# Nanobody replacements against a YopX domain protein

The starting design is a nanobody set against a YopX protein domain-containing protein from Eubacteriales. Every structure and binding verdict here comes from computation, not experiment.

Target: MLKKLNRFLKFDAEGFFAGKRFKAIGVQEWKDFETGKVLGKKIEVVIASDKTDYGCTDGEVISNVYEKLVFKVRKNEEIPMGAEVKPINPLCSVYGEYRNQLSIVCERIDVLGNAGK

Starting nanobody: QVQLVESGGGLVQPGGSLRLSCAASGSIFRLSIMGWYRQAPGKQRELVAHIYTDGDTYYADSVKGRFTISRDNAKNTVYLQMNSLKPEDTAVYYCNERPLPLVDEDTGRPRGAGSWGQGTQVTVSS

Predicted complex (target, then binder):
Amino acid sequence: MLKKLNRFLKFDAEGFFAGKRFKAIGVQEWKDFETGKVLGKKIEVVIASDKTDYGCTDGEVISNVYEKLVFKVRKNEEIPMGAEVKPINPLCSVYGEYRNQLSIVCERIDVLGNAGK
Amino acid sequence: QVQLVESGGGLVQPGGSLRLSCAASGSIFRLSIMGWYRQAPGKQRELVAHIYTDGDTYYADSVKGRFTISRDNAKNTVYLQMNSLKPEDTAVYYCNERPLPLVDEDTGRPRGAGSWGQGTQVTVSS
Repeated sequence: MLKKLNRFLKFDAEGFFAGKRFKAIGVQEWKDFETGKVLGKKIEVVIASDKTDYGCTDGEVISNVYEKLVFKVRKNEEIPMGAEVKPINPLCSVYGEYRNQLSIVCERIDVLGNAGK
Repeated sequence: QVQLVESGGGLVQPGGSLRLSCAASGSIFRLSIMGWYRQAPGKQRELVAHIYTDGDTYYADSVKGRFTISRDNAKNTVYLQMNSLKPEDTAVYYCNERPLPLVDEDTGRPRGAGSWGQGTQVTVSS
């Protein structure tokens, strides 16, 4: 019988983010809990579109549209509020008593917009 | 999981210097806060220094100006240069690694988060 398999489970960030569009709706300081050191910024986002397959059963549609996430970043160019954004190389950790909260640290956050120009 | 191996401890006279090294194995080193903690006999483990992913540092007041933490991301190694050592610096020194998603006040950082080395003894005695 295999032991400690849960130690090797990982959040599928590629699968979770690929089908979603996000809009920035807020910004806060990001701090180290132990020392109070300012690490960067927390960008509050809303899921503006969600095409992810959650394994819905017949007749049921499950979507996380309008749910909020926080994208944390050490250094980033200014992000206009309301802008569509994309998290780049997100590193994730699921937490909370009900395992329904997601901690997200991004290498950077790209602002999407007049890309077709 | 990251494995951490400390070295460089030893016996030194007051006023002396030592340099501790911590070799980390693991692909997430550049995304982790590295730190040194110490535990003296009969005391709780205490923070000595952190080095953040961008090179910024944090030092406990008791070591400011005497100790310097540094990191070499190419070698996955963190260092603690300890100068002007005092008898009260005597302790087992532990290297610690904390991934960035686990340091955030939102996660309520669990006790014992991250990885710890086995420790290296530093003894400052005349």

Numbering is sequential along each chain, without an antibody scheme.

The nanobody's CDR2 lies along a target loop, with binder Y52 and Y58 against target D32, T35 and K37. Binder R98 and framework Y37 engage target E34. CDR3 reaches across the target's strands, touching W30 and L91 and placing acidic side chains beside K42 and K72. This design is the first running best.

## L31R

L31R is predicted to hurt binding. Binder L31, in CDR1, has no steady target contact, yet with arginine the complex cannot be modelled confidently. No lost contact explains this, and the starting design stays.

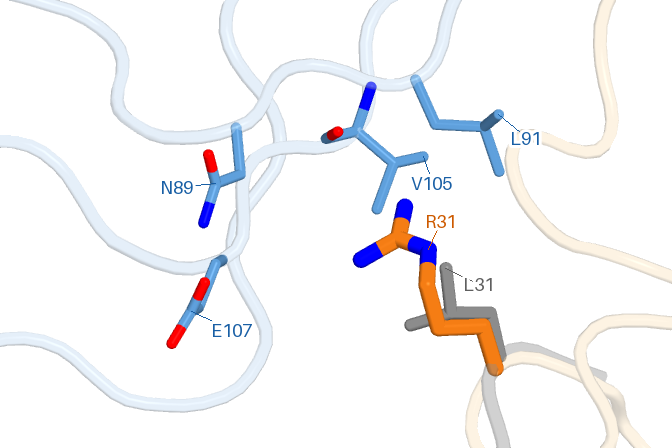
L31R is overlaid on the earlier pose near target L91, V105 and E107, with the old side chain gray, the new one orange and target residues blue. Only one of the repeated predictions is pictured each time, with dashes for its possible hydrogen bonds; the description keeps to bonds found in a majority of the models.

## Y58A+L100R+V103Y+D106Y

This variant is expected to bind less strongly than the running best and has no reliable pose. It alters binder Y58 on target T35, L100 on target W30 and V105, V103 beside the target F33 backbone, and D106 at target K42. No single replacement can be blamed.

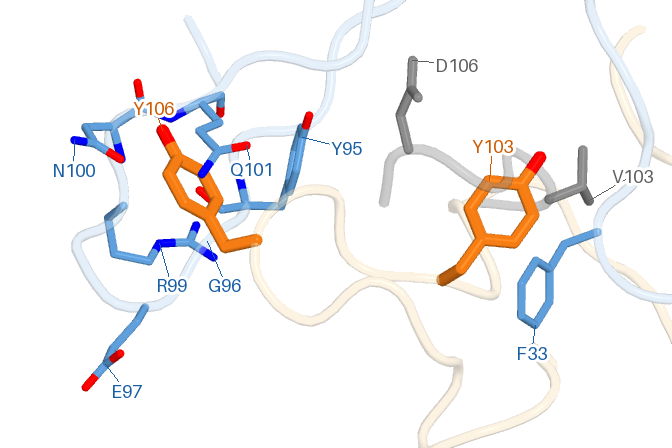
V103Y and D106Y are overlaid on the earlier pose near target F33, Y95 and Q101.

## Y58S

Consider Y58S, which worsens predicted binding. The binder's tyrosine rests on target T35, whereas the serine variant has no convincing placement. Serine keeps a hydroxyl but probably lacks the reach and surface to cover this loop.

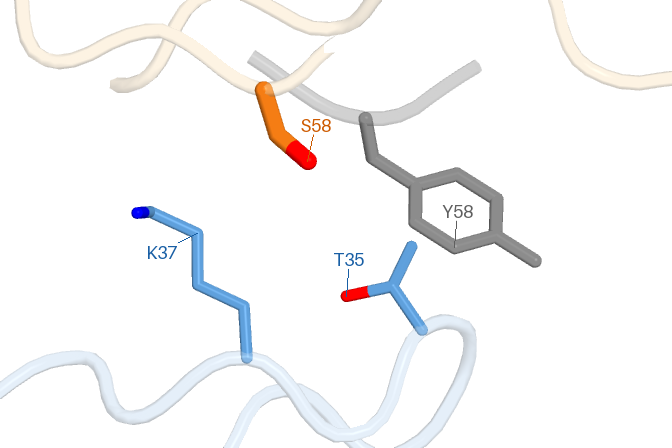
Y58S is shown with target T35 and K37.

## D54I+P110Y

D54I+P110Y seems, in the model, to help binding greatly and becomes the running best. Binder position 54 trades a salt bridge with target R74 for packing on R74 and K75, whose long carbon stems can support a nonpolar partner. Binder Y110 reaches target Y95 and G96, where proline made no steady contact. Either replacement could supply the gain.

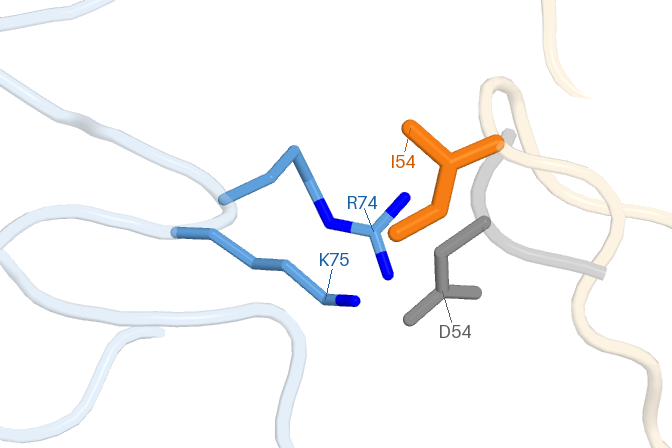
D54I is shown with target R74 and K75.

## R98V+Y110P

Predicted binding is weaker for R98V+Y110P than for the running best. Valine gives up the salt bridges from binder R98 to target D32 and E34, and proline gives up the packing on target Y95 and G96. Binder V103 also loses its backbone hydrogen bond to target F33. The two replacements' effects cannot be separated.

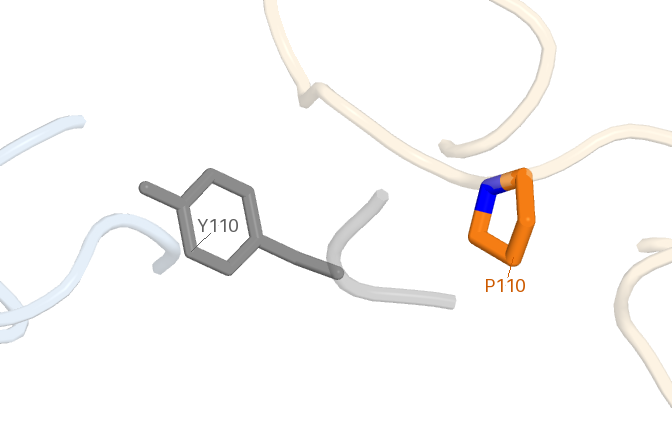
Y110P is shown with the old binder overlaid on the new pose and no target residue close enough to draw.

## E105I

Take E105I, which improves modelled binding and is carried forward. Binder E105, already without its original salt bridge to target K42, lies against target F33. Isoleucine instead packs on target Y95, which binder L102 now also touches. A nonpolar side chain plausibly suits this aromatic surface, enough to offset binder D106 losing its own bridge to K42.

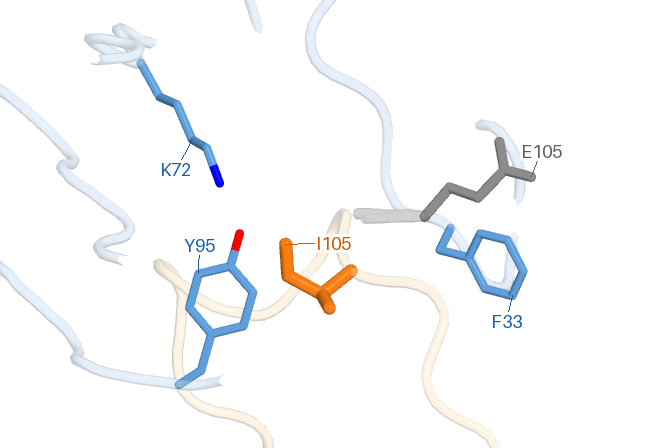
E105I is shown with target F33, K72 and Y95.

## P101T

P101T is predicted to help binding and joins the running best. The binder's threonine keeps proline's backbone hydrogen bonds to target K72 and S103 and its packing on L91, S93 and V105. It adds contact with C92 and a hydrogen bond to S93. With both a methyl and a hydroxyl, threonine appears well matched to this partly polar strand surface.

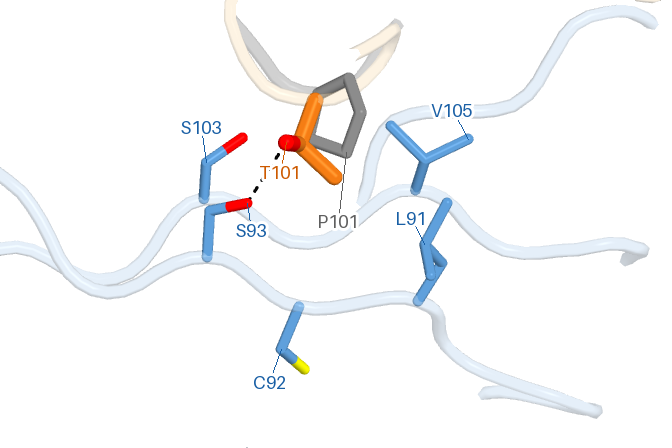
P101T is shown with target L91, C92, S93, S103 and V105.

## T57I+T101D

This variant is computed to bind far less strongly than the running best. Binder position 57 only grazes target K37 with either side chain. Binder D101 keeps the hydrogen bonds but stops packing on target L91, C92 and S93. A charge on this patch is the likelier problem, although T57I may contribute.

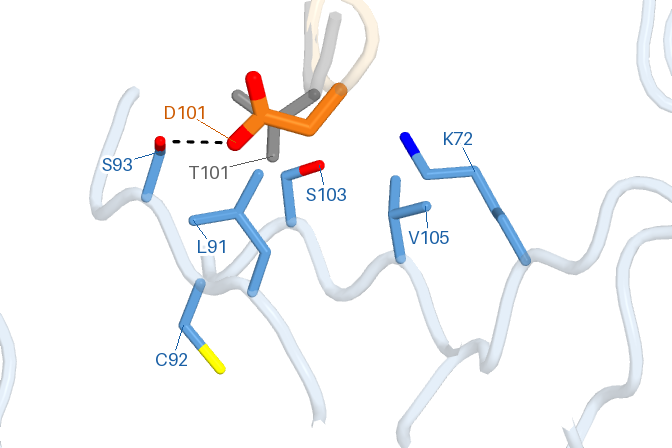
T101D is shown with target K72, L91, S93 and V105.

## D104N

Consider D104N, which lowers predicted affinity. Binder D104 forms salt bridges with target K42 and K72, while asparagine loses both and lies against target W30 and K31. Because the two side chains are similar in size, the negative charge is probably what matters.

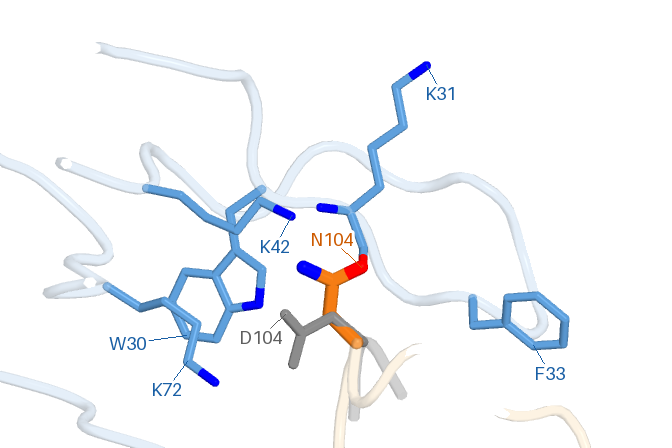
D104N is shown with target W30, K31, K42 and K72.

## T101P+I105D

T101P+I105D appears to hurt modelled binding badly. Proline removes the binder's hydrogen bond to target S93, while aspartate leaves target Y95 and only brushes F33. The backbone bond from binder V103 to target F33 also disappears. The result agrees with the earlier separate gains from T101 and I105, which both stay.

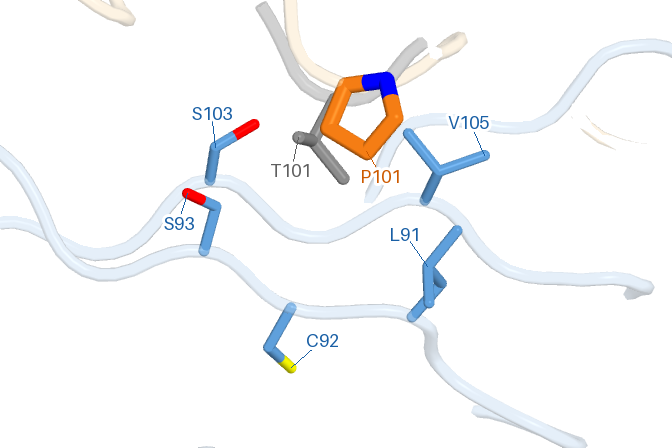
T101P is shown with target L91, S93, S103 and V105.

## L100R+V103G+D104S+Y110W

Here the variant is expected to bind much less strongly than the running best, and its pose is uncertain. Binder L100, V103 and D104 all touch target W30, D104 also holds target K42 and K72, and binder Y110 meets target Y95. Changing so much of CDR3 at once hides the individual effects.

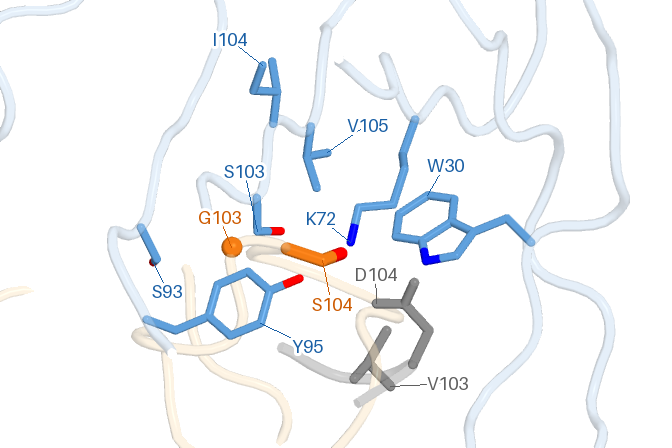
V103G and D104S are overlaid on the earlier pose near target W30, K72, S93 and Y95.

## Y58T

Take Y58T, which weakens computed binding. The binder's threonine touches target K37 instead of T35, and binder H50 loses a hydrogen bond to target D32. As with serine, a small hydroxyl side chain seems a poor substitute for the ring.

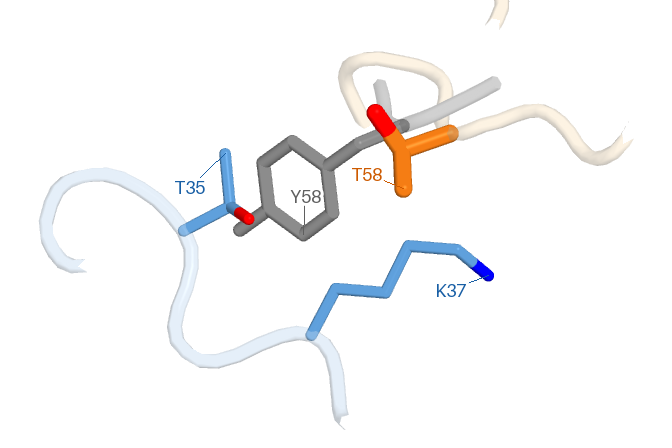
Y58T is shown with target T35 and K37.

## D56E

D56E is predicted to hurt binding severely. In the running best, binder D56 packs on target K37 and forms a salt bridge with R74. Glutamate preserves the charge, yet no dependable pose emerges, suggesting that this site also constrains side-chain length.

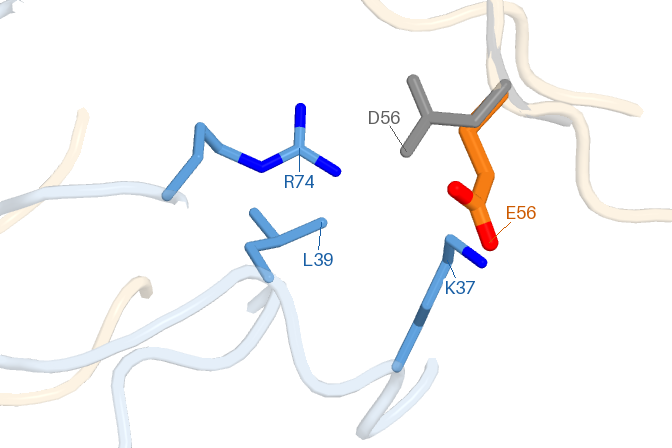
D56E is overlaid on the earlier pose near target K37, L39 and R74.

## S27D

The S27D variant is modelled as binding far less strongly than the running best. Neither side chain at this CDR1 position steadily touches the target. Still, binder T101 and V103 lose backbone bonds to target K72 and F33. The contacts do not explain this distant effect.

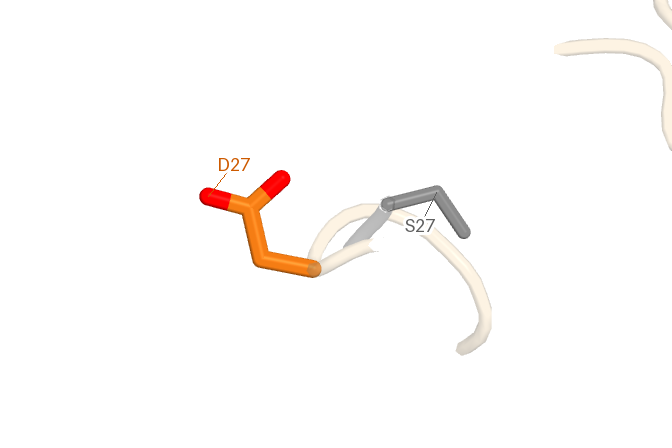
S27D is shown with the old binder overlaid on the new pose and no target residue near enough to draw.

## G26L+Y52T

Consider G26L+Y52T, which sharply worsens predicted binding and leaves the pose unresolved. Binder Y52 hydrogen-bonds to target D32 and packs on D32, K37 and L39, a span threonine is unlikely to cover. Binder G26 makes no steady contact, but replacing glycine could also strain CDR1.

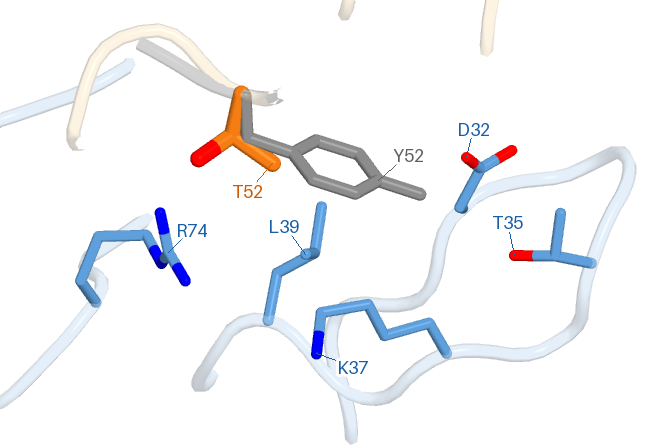
Y52T is overlaid on the earlier pose near target D32, K37 and L39.

## L31N+L100I+L102F+T107A

This combination seems to help predicted binding and becomes the running best. Each position keeps its partners: binder N31 on target L91, I100 on target W30, F102 on target S93 and Y95, and A107 with none. Elsewhere, binder T57 and D104 gain hydrogen bonds to target K37 and W30, respectively, while binder Y110 leaves target Y95. Phenylalanine may fit the aromatic surface better, but no replacement is isolated.

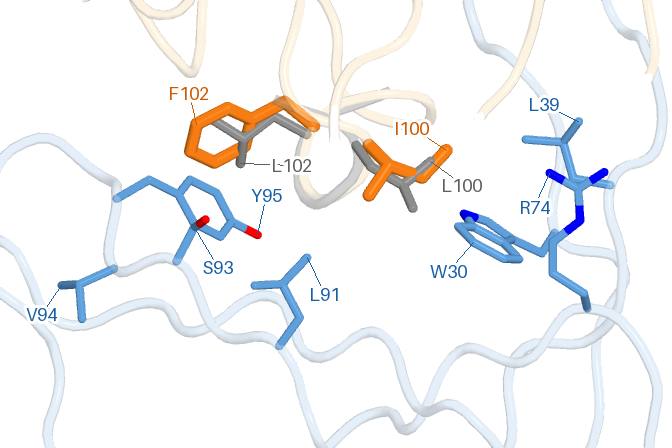
L102F and L100I are shown with target W30, S93 and Y95.

## N31S+Y58F+D104T+D106S

This variant is expected to bind far less strongly than the running best. Binder S31 barely reaches target L91, F58 keeps target T35 but loses K37, and S106 still rests on target F33. Binder T104 forfeits both lysine salt bridges and the hydrogen bond to target W30. That echoes D104N, though the other replacements may share the cost.

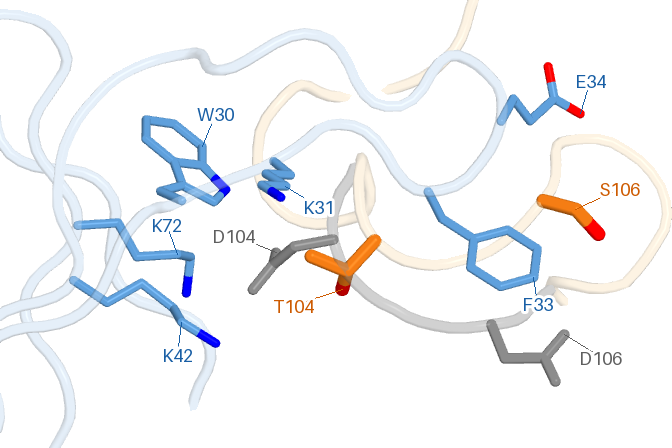
D104T and D106S are shown with target W30, F33, K42 and K72.

## The best design and what the target favors

The best design carries L31N+D54I+L100I+P101T+L102F+E105I+T107A+P110Y. It has a confidently modelled interface and is predicted to bind far better than the start.

Final nanobody: QVQLVESGGGLVQPGGSLRLSCAASGSIFRNSIMGWYRQAPGKQRELVAHIYTIGDTYYADSVKGRFTISRDNAKNTVYLQMNSLKPEDTAVYYCNERPITFVDIDAGRYRGAGSWGQGTQVTVSS

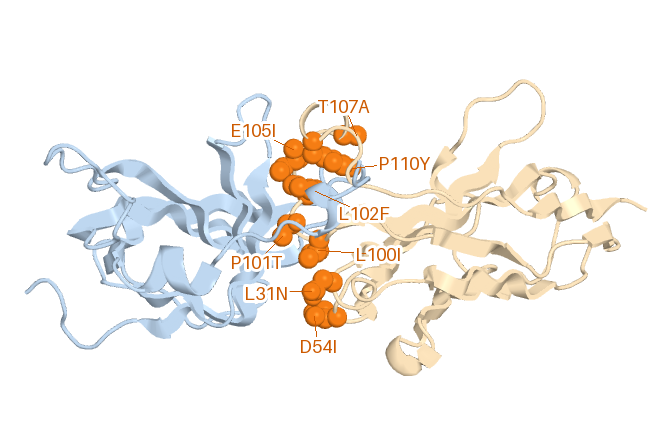
The whole final complex is shown with the target pale blue, the binder pale orange and side chains that differ from the start as orange spheres.

In the binder's CDR3, the predictions favor threonine at 101 against target L91 and S93, aspartate at 104 between target K42 and K72, and nonpolar isoleucine at 105 on target Y95. Hydrophobic binder residues at 100, 102 and 103 cover target W30 and Y95, and binder R98 pairs with target D32, though none of these is tested alone.

In CDR2, they favor tyrosine at 58 on target T35 and a short acid at 56 between target K37 and R74. Binder Y52 and I54 have support only from combined replacements, as does Y110 in CDR3, which ends without a steady contact.

The predictions argue against neutralizing binder position 104, shrinking 58, lengthening 56 and, less directly, placing acids at 101 or 105. They also disfavor the charged CDR1 replacements S27D and L31R, even though neither removes a side chain in steady contact with the target.